# Redesigning a minibinder against a single-stranded DNA-binding protein

The surface that the binder covers consists of several β-strands and an adjoining loop on the target, a plasmid-derived single-stranded DNA-binding protein from Colwelliaceae. Hydrophobic side chains alternate there with polar patches, facing a helical binder of 73 residues. All structures and outcomes described here are computed rather than measured.

Target sequence: MSRSRHQLCQVTLLGNLVAKPEIRYQANPVLAVTELTLATTHRWQDKQQQTKEWTSYHQIKVVGNAVEEAIAQANKGDLLLVSGYLATNSINRSEIVHATTVEHFAKGFTPNINQVICSAELVSNVELVTSERGQPLAHFNVAISHRAYSEQKQQLIDHNITRTVQVWGHTASQLHQQASLGANLVIEGRLTYANDAEKTQQITAKSVHVLLK

Starting binder: MKLSDLESLDDPKLQKFIEKYKNSPEGLPFFLSAFDSQGFSLKEVKKFSLDILEAIFKVQKKAYKALIKAIKQ

Predicted structure:
């Protein structure tokens, strides 16, 4: 089958390590593996200039040299700058970030970063609702396809995942009117998690670009 | 926050950083927005270490370039 031209799935997180993770080793090949939780806080001021904040807790898998080079040295509360991609854990089906790079910094004063950029295909209708405050809100599902190197398999692997996207405001209304099933999209946003038992991973978009064909 | 706001600070570390990267337009949009979205004051930006500023800039430059490439399909 031919590859999609839209193979973008990049996550950037800068936040605080929630707890020191346990490091384990697998065989064939021998690789260090760890799973960690990174907290990122999004802050804004409302119309009354009151500071509001929201903290997201990201599950991150790290494999290989980055574990020993960055994670082994890290302590609870330290800063990690993570680049990676969206993935689904094959064993427990959890929705995670697979790290491609990790940099460790001691605790310090710094911005948090929670950023997703991806290309995607629209695989549901765009549902438009009005919030309690009268703001438009759109929900839709996207398929994200990309290739990434697997440290465990030592080759490029095709990843095909589905994620829910939500977007507020004028962009929500435009997408409802203009986007149809199969549309190619480029999305910039944040990773957020639904308030459900599974903590379903969502993309809260800042922008959505509908590509023409 | 604008690049000119950072240039107005009398901080040798920030001036050195700005001079190194001021002509990298593809790196600035996501770098500057990281501070705006969290409401940092200019005084607070002065507290950041140079090594973390450089790491952020590098990662954000790569991300912005990838986004623009994907949009220009």

## 1. Positions 47 and 60

With asparagine in place of Lys47 and lysine in place of Gln60, the binder scores far below the starting design. Position 47, in helix 4, largely lets go of target Phe109, while Lys60, in helix 5, gains a hydrogen bond to target Gln115. Binder Phe48, Ile52 and Ile56 also lose contacts along the target's Phe109–Pro111 loop, which may outweigh that bond. Neither mutation is kept.

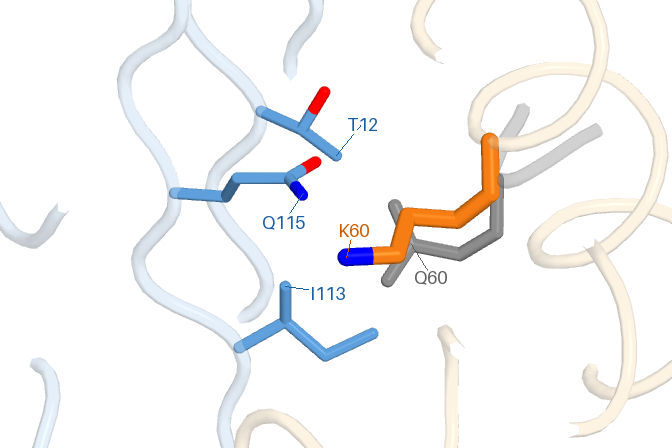
Lysine in place of Gln60 near target Thr12, Ile113 and Gln115, with the old side chain gray, the new one orange and target residues blue. Only one of the repeated predictions is pictured each time, with dashes for its possible hydrogen bonds; only those that persist from model to model count as bonds in the text.

## 2. Positions 35 and 51

Alanine in place of Phe35 and proline in place of Asp51 together raise predicted affinity. Position 35, in helix 3, gives up target Pro111, and position 51, in helix 5, still only grazes target Phe105. Elsewhere in helix 3, Phe30 and Ala34 lose packing, but Ser37 gains a hydrogen bond to target Glu188, and Gln38 meets target Ile113 and bonds to the backbone of target Asn114. This rearrangement may explain the gain. The pair gives the best design so far.

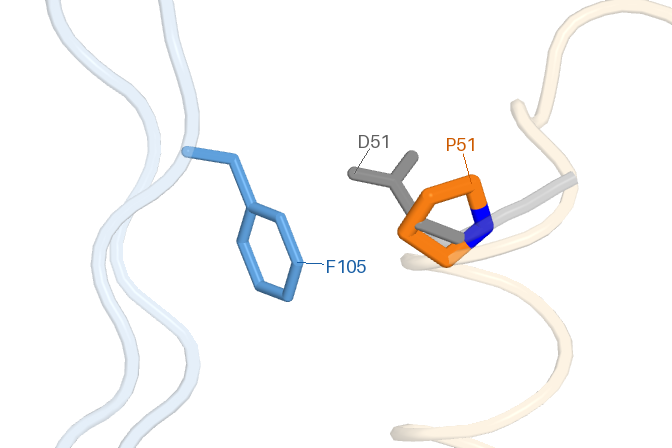
Proline in place of Asp51, beside target Phe105.

## 3. Positions 54 and 63

Aspartate in place of Glu54, with valine in place of Ala63, is computed to be favorable. Both lie in helix 5, where position 54 makes no lasting target contact. Valine rests against target Ile117, which alanine only brushes, so better hydrophobic filling is a plausible cause, although it is not tested alone. Both mutations are carried forward.

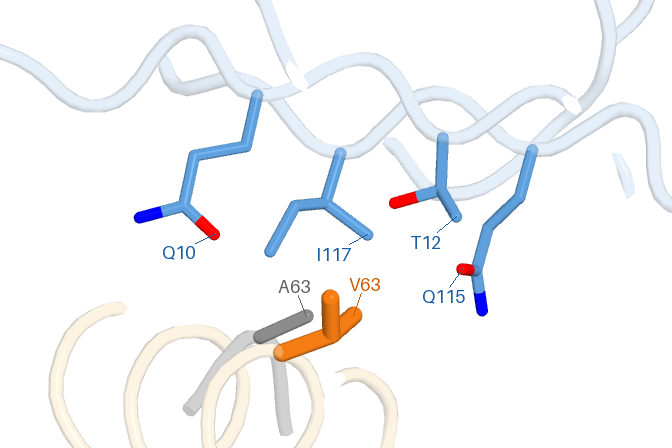
Valine in place of Ala63, among target Gln10, Thr12, Gln115 and Ile117.

## 4. Positions 8, 29, 34 and 70

This round puts lysine in place of Ser8, alanine in place of Pro29, methionine in place of Ala34 and valine in place of Ala70, and the modelled interaction gets stronger. Positions 8 and 29 stay off the interface. The longer Met34 reaches from helix 3 to target Ile113, whereas Val70, in helix 5, trades packing on target Val186 for glancing contacts.

Binder Phe48 gains target Leu14, and binder Leu67 moves from target Ile117 to Leu8, while binder Tyr64 and Ile71 lose contacts. No single mutation can be credited, and all four enter the best design so far.

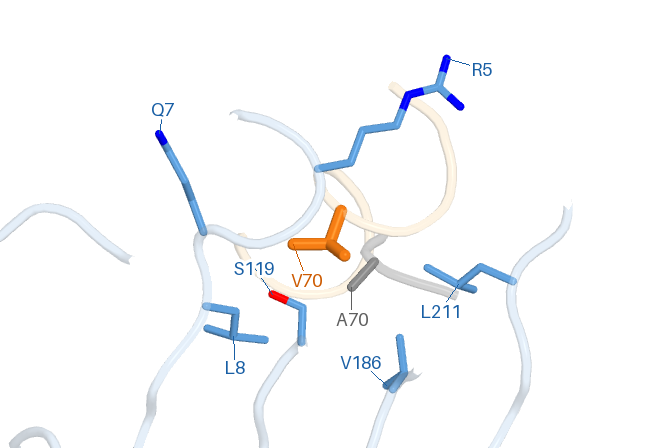
Valine in place of Ala70, near target Leu8, Val186 and Leu211.

## 5. Positions 40 and 47

Leucine in place of Phe40 and alanine in place of Lys47 leave predicted affinity essentially unchanged. The smaller Leu40, in a binder loop, loses most of the ring's contact with target Pro111, Asn112 and Ile113, while Ala47 still meets target Pro111. Both original side chains appear dispensable, but the mutations are not adopted.

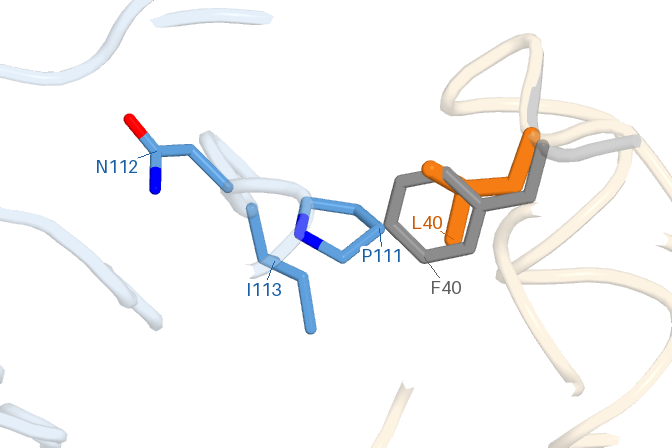
Leucine in place of Phe40, beside target Pro111, Asn112 and Ile113.

## 6. Positions 40 and 48

Leucine in place of Phe40, now with tyrosine in place of Phe48, scores about level with the best design so far. Tyr48, also in a loop, preserves packing against target Leu14, Thr110 and Pro111 and adds a hydrogen bond to the Pro111 backbone. Leu40 again makes only light contact. The pair is set aside.

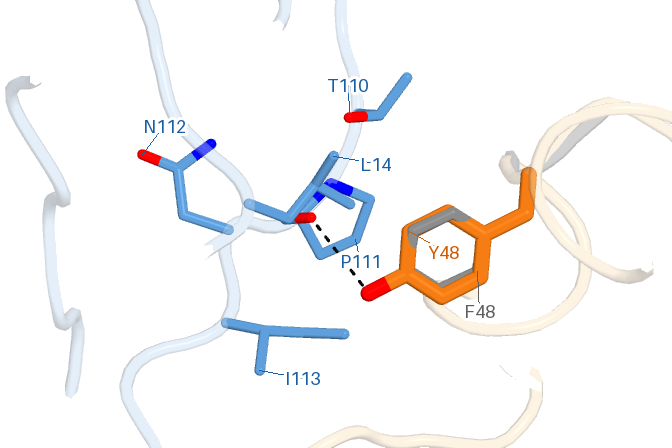
Tyrosine in place of Phe48, with target Leu14, Thr110 and Pro111.

## 7. Positions 34, 37, 59 and 73

With glutamine in place of Met34, tyrosine in place of Ser37, threonine in place of Val59 and tyrosine in place of Gln73, predicted affinity falls sharply. Gln34 exchanges packing on target Ile113 for hydrogen bonds to target Gln115 and Glu188. Tyr37 loses serine's bond to target Glu188 and reaches target Gly189, Arg190 and Lys206. Thr59 loses target Ser83, and the terminal Tyr73 gains a backbone hydrogen bond with target Lys213. The new polar contacts may not repay the cost of shedding water and losing packing. All four mutations are dropped.

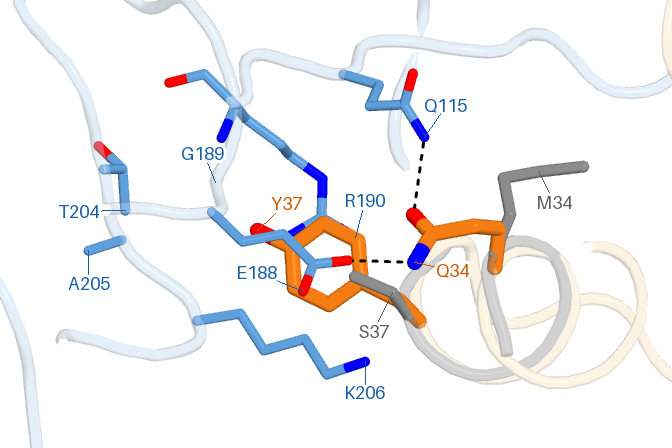
Tyrosine in place of Ser37 and glutamine in place of Met34, near target Gln115, Glu188, Arg190 and Lys206.

## 8. Positions 38 and 60

A binder with phenylalanine in place of Gln38 and lysine in place of Gln60 is predicted to bind far more weakly. The ring lies against target Ile113 and Gln115 but cannot reproduce the amide's bond to the target Asn114 backbone. Lys60 loses the bond that Gln60 by now makes to target Gln115, and binder Met34 leaves target Ile113. Either mutation could be responsible, and neither is retained.

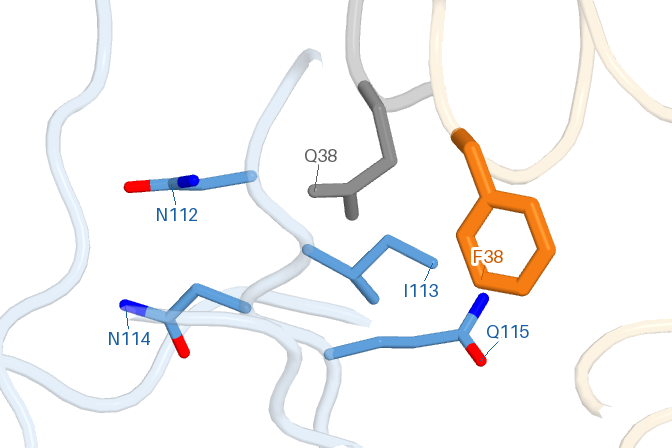
Phenylalanine in place of Gln38, beside target Ile113, Asn114 and Gln115.

## 9. Positions 52 and 73

Lysine in place of Ile52, with isoleucine in place of Gln73, is computed to be unfavorable. Lys52 keeps target Phe105 and adds target Thr110, but brings a charge to a largely hydrophobic patch, which may be costly. Ile73 loses the contact with target Arg5. The round 4 design stands.

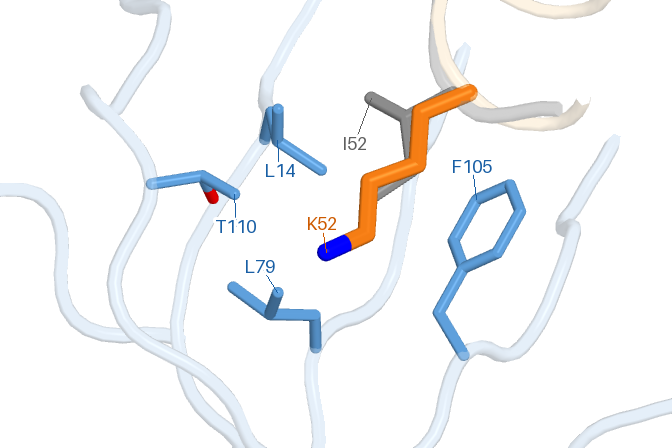
Lysine in place of Ile52, among target Leu14, Leu79, Phe105 and Thr110.

## 10. Positions 44, 47, 48 and 66

Glutamine in place of Glu44, arginine in place of Lys47, tyrosine in place of Phe48 and valine in place of Ala66 make little difference to the modelled interaction. Gln44 stays against target Pro111, Arg47 and Tyr48 bond to the target backbone at Phe109 and Pro111 respectively, and Val66 settles against target Leu8. These added contacts do not explain the flat result, and the mutations are not kept.

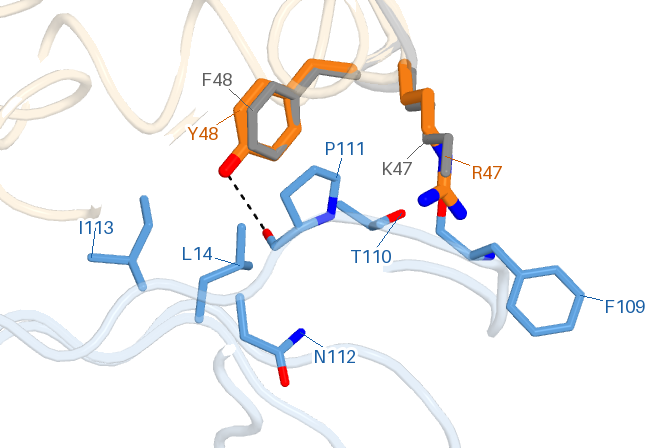
Tyrosine in place of Phe48 and arginine in place of Lys47, near target Leu14, Phe109 and Pro111.

## 11. Positions 37 and 56

With aspartate in place of Ser37 and leucine in place of Ile56, predicted affinity holds steady. Asp37 replaces the hydrogen bond to target Glu188 with a nearby like charge, but also touches target Lys206. Leu56 keeps target Ile113 and adds target Leu81. Gains may offset repulsion here; neither mutation goes forward.

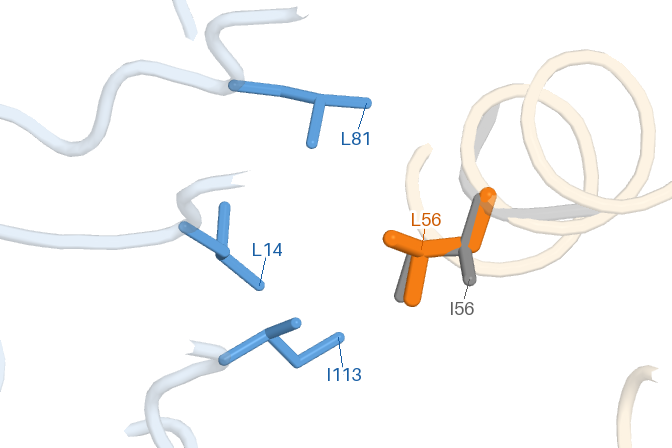
Leucine in place of Ile56, among target Leu14, Leu81 and Ile113.

## 12. Positions 38, 55, 59 and 67

Valine in place of Gln38, glutamate in place of Ala55, alanine in place of Val59 and tyrosine in place of Leu67 make the modelled interaction much weaker. Val38 cannot bond to the target Asn114 backbone, Glu55 approaches the similarly charged target Glu103, and Ala59 gives up packing on target Thr12 and Ser83. Any of these may outweigh the new contact of Tyr67 with target Val186. The set is discarded.

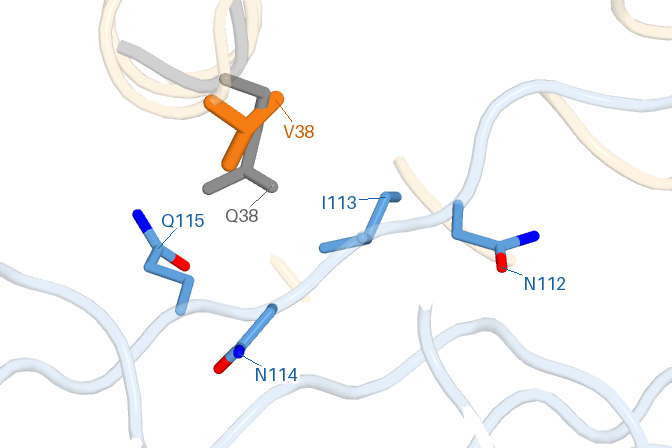
Valine in place of Gln38, beside target Ile113, Asn114 and Gln115.

## 13. Positions 44 and 47

Aspartate in place of Glu44, with isoleucine in place of Lys47, scores on a par with the best design so far. Both helix 4 residues still touch target Pro111, and Ile47 adds target Phe109. This edge of the interface seems tolerant of side-chain length and charge. The pair is not adopted.

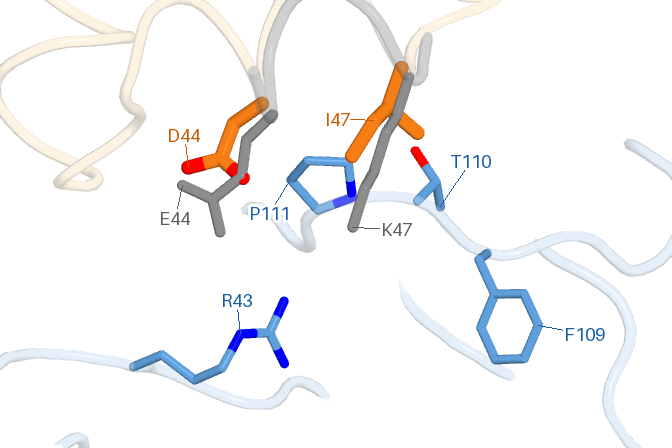
Isoleucine in place of Lys47 and aspartate in place of Glu44, near target Arg43, Phe109 and Pro111.

## 14. Positions 47 and 63

Alanine in place of Lys47, with threonine in place of Val63, is computed to be roughly neutral. Ala47 only skims target Pro111. Threonine, branched like valine, maintains the contact with target Gln10, suggesting that this site accepts a hydroxyl when the shape is preserved. Neither mutation is kept.

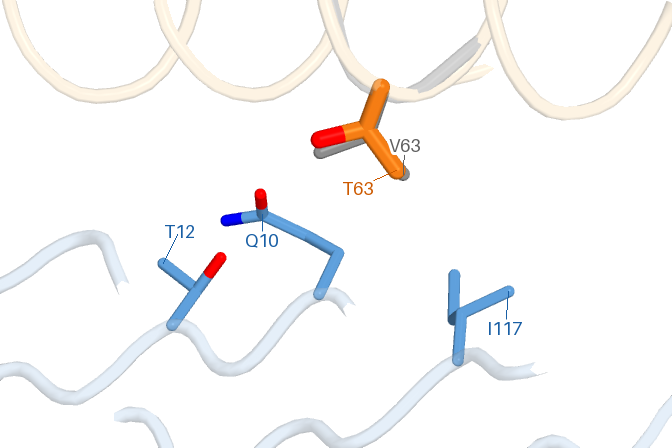
Threonine in place of Val63, with target Gln10, Thr12 and Ile117.

## 15. Positions 38 and 55

With threonine in place of Gln38 and phenylalanine in place of Ala55, the binder scores far below the best design so far. Its position on the target cannot be modelled reliably, so the new contacts are unknown. Threonine may be too short to reach the target Asn114 backbone, or phenylalanine may crowd target Leu81, Glu103 and Phe105. Both are dropped.

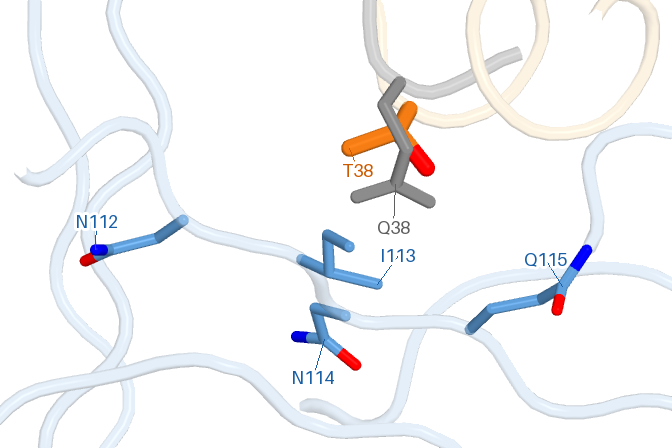
Threonine in place of Gln38, shown with target Asn112 to Gln115.

## 16. Positions 3, 40, 44 and 48

Valine in place of Leu3, histidine in place of Phe40, aspartate in place of Glu44 and methionine in place of Phe48 leave predicted affinity about the same. Position 3 is off the interface, and the others all retain target Pro111. His40 trades some packing for a bond to the target Asn112 backbone, while Met48 loses target Leu14 and Thr110. New contacts from binder Gln38, Lys47 and Ile52 may compensate. The mutations are not retained.

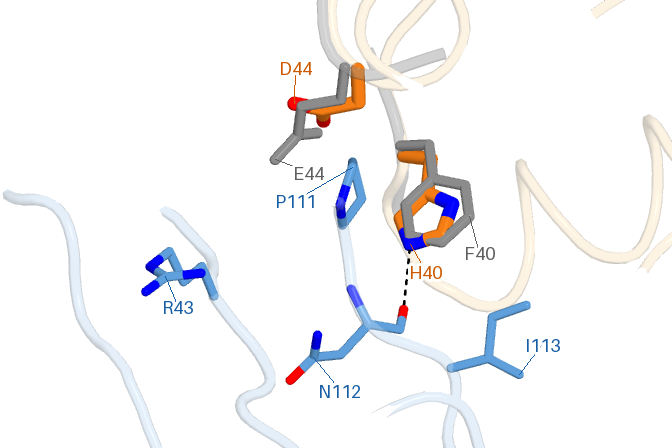
Histidine in place of Phe40 and aspartate in place of Glu44, near target Arg43, Pro111 and Asn112.

## The final design and the target's preferences

The best design overall is that of round 4, which combines the mutations of rounds 2, 3 and 4. It is predicted to bind far more tightly than the starting design, with a confidently modelled interface.

Final binder: MKLSDLEKLDDPKLQKFIEKYKNSPEGLAFFLSMADSQGFSLKEVKKFSLPILDAIFKVQKKVYKALIKVIKQ

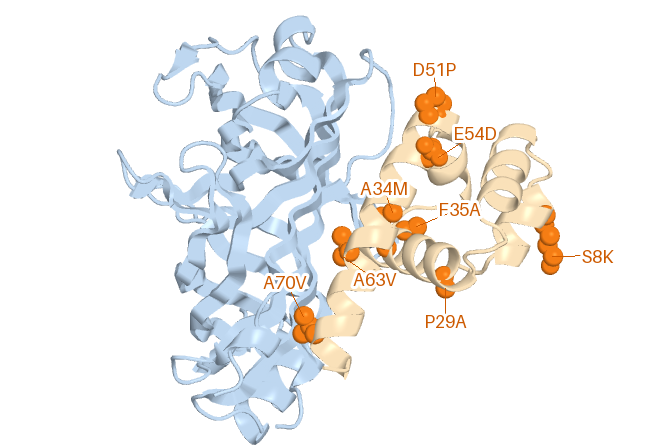
The final complex, with the target pale blue, the binder pale orange and side chains that differ from the start as orange spheres.

The predictions favor hydrophobic cover of target Ile113 by binder Met34 and Ile56, extended across the strands by binder Ile52, Val59, Val63 and Leu67. They also favor glutamine at binder positions 38 and 60, bonding to the target's Asn114 backbone and Gln115. Every variant that replaces Gln38, Val59 or Gln60 scores far lower, though always alongside other mutations.

Binder positions 40, 44, 47 and 48, around target Pro111, accept varied side chains, and extra hydrogen bonds there bring no evident predicted gain. The combined mutations argue against lysine at binder position 52 or 60, acidic or bulky residues at 55, polar replacements at 34 and 59, and any side chain at 38 that abandons the bond to the target backbone.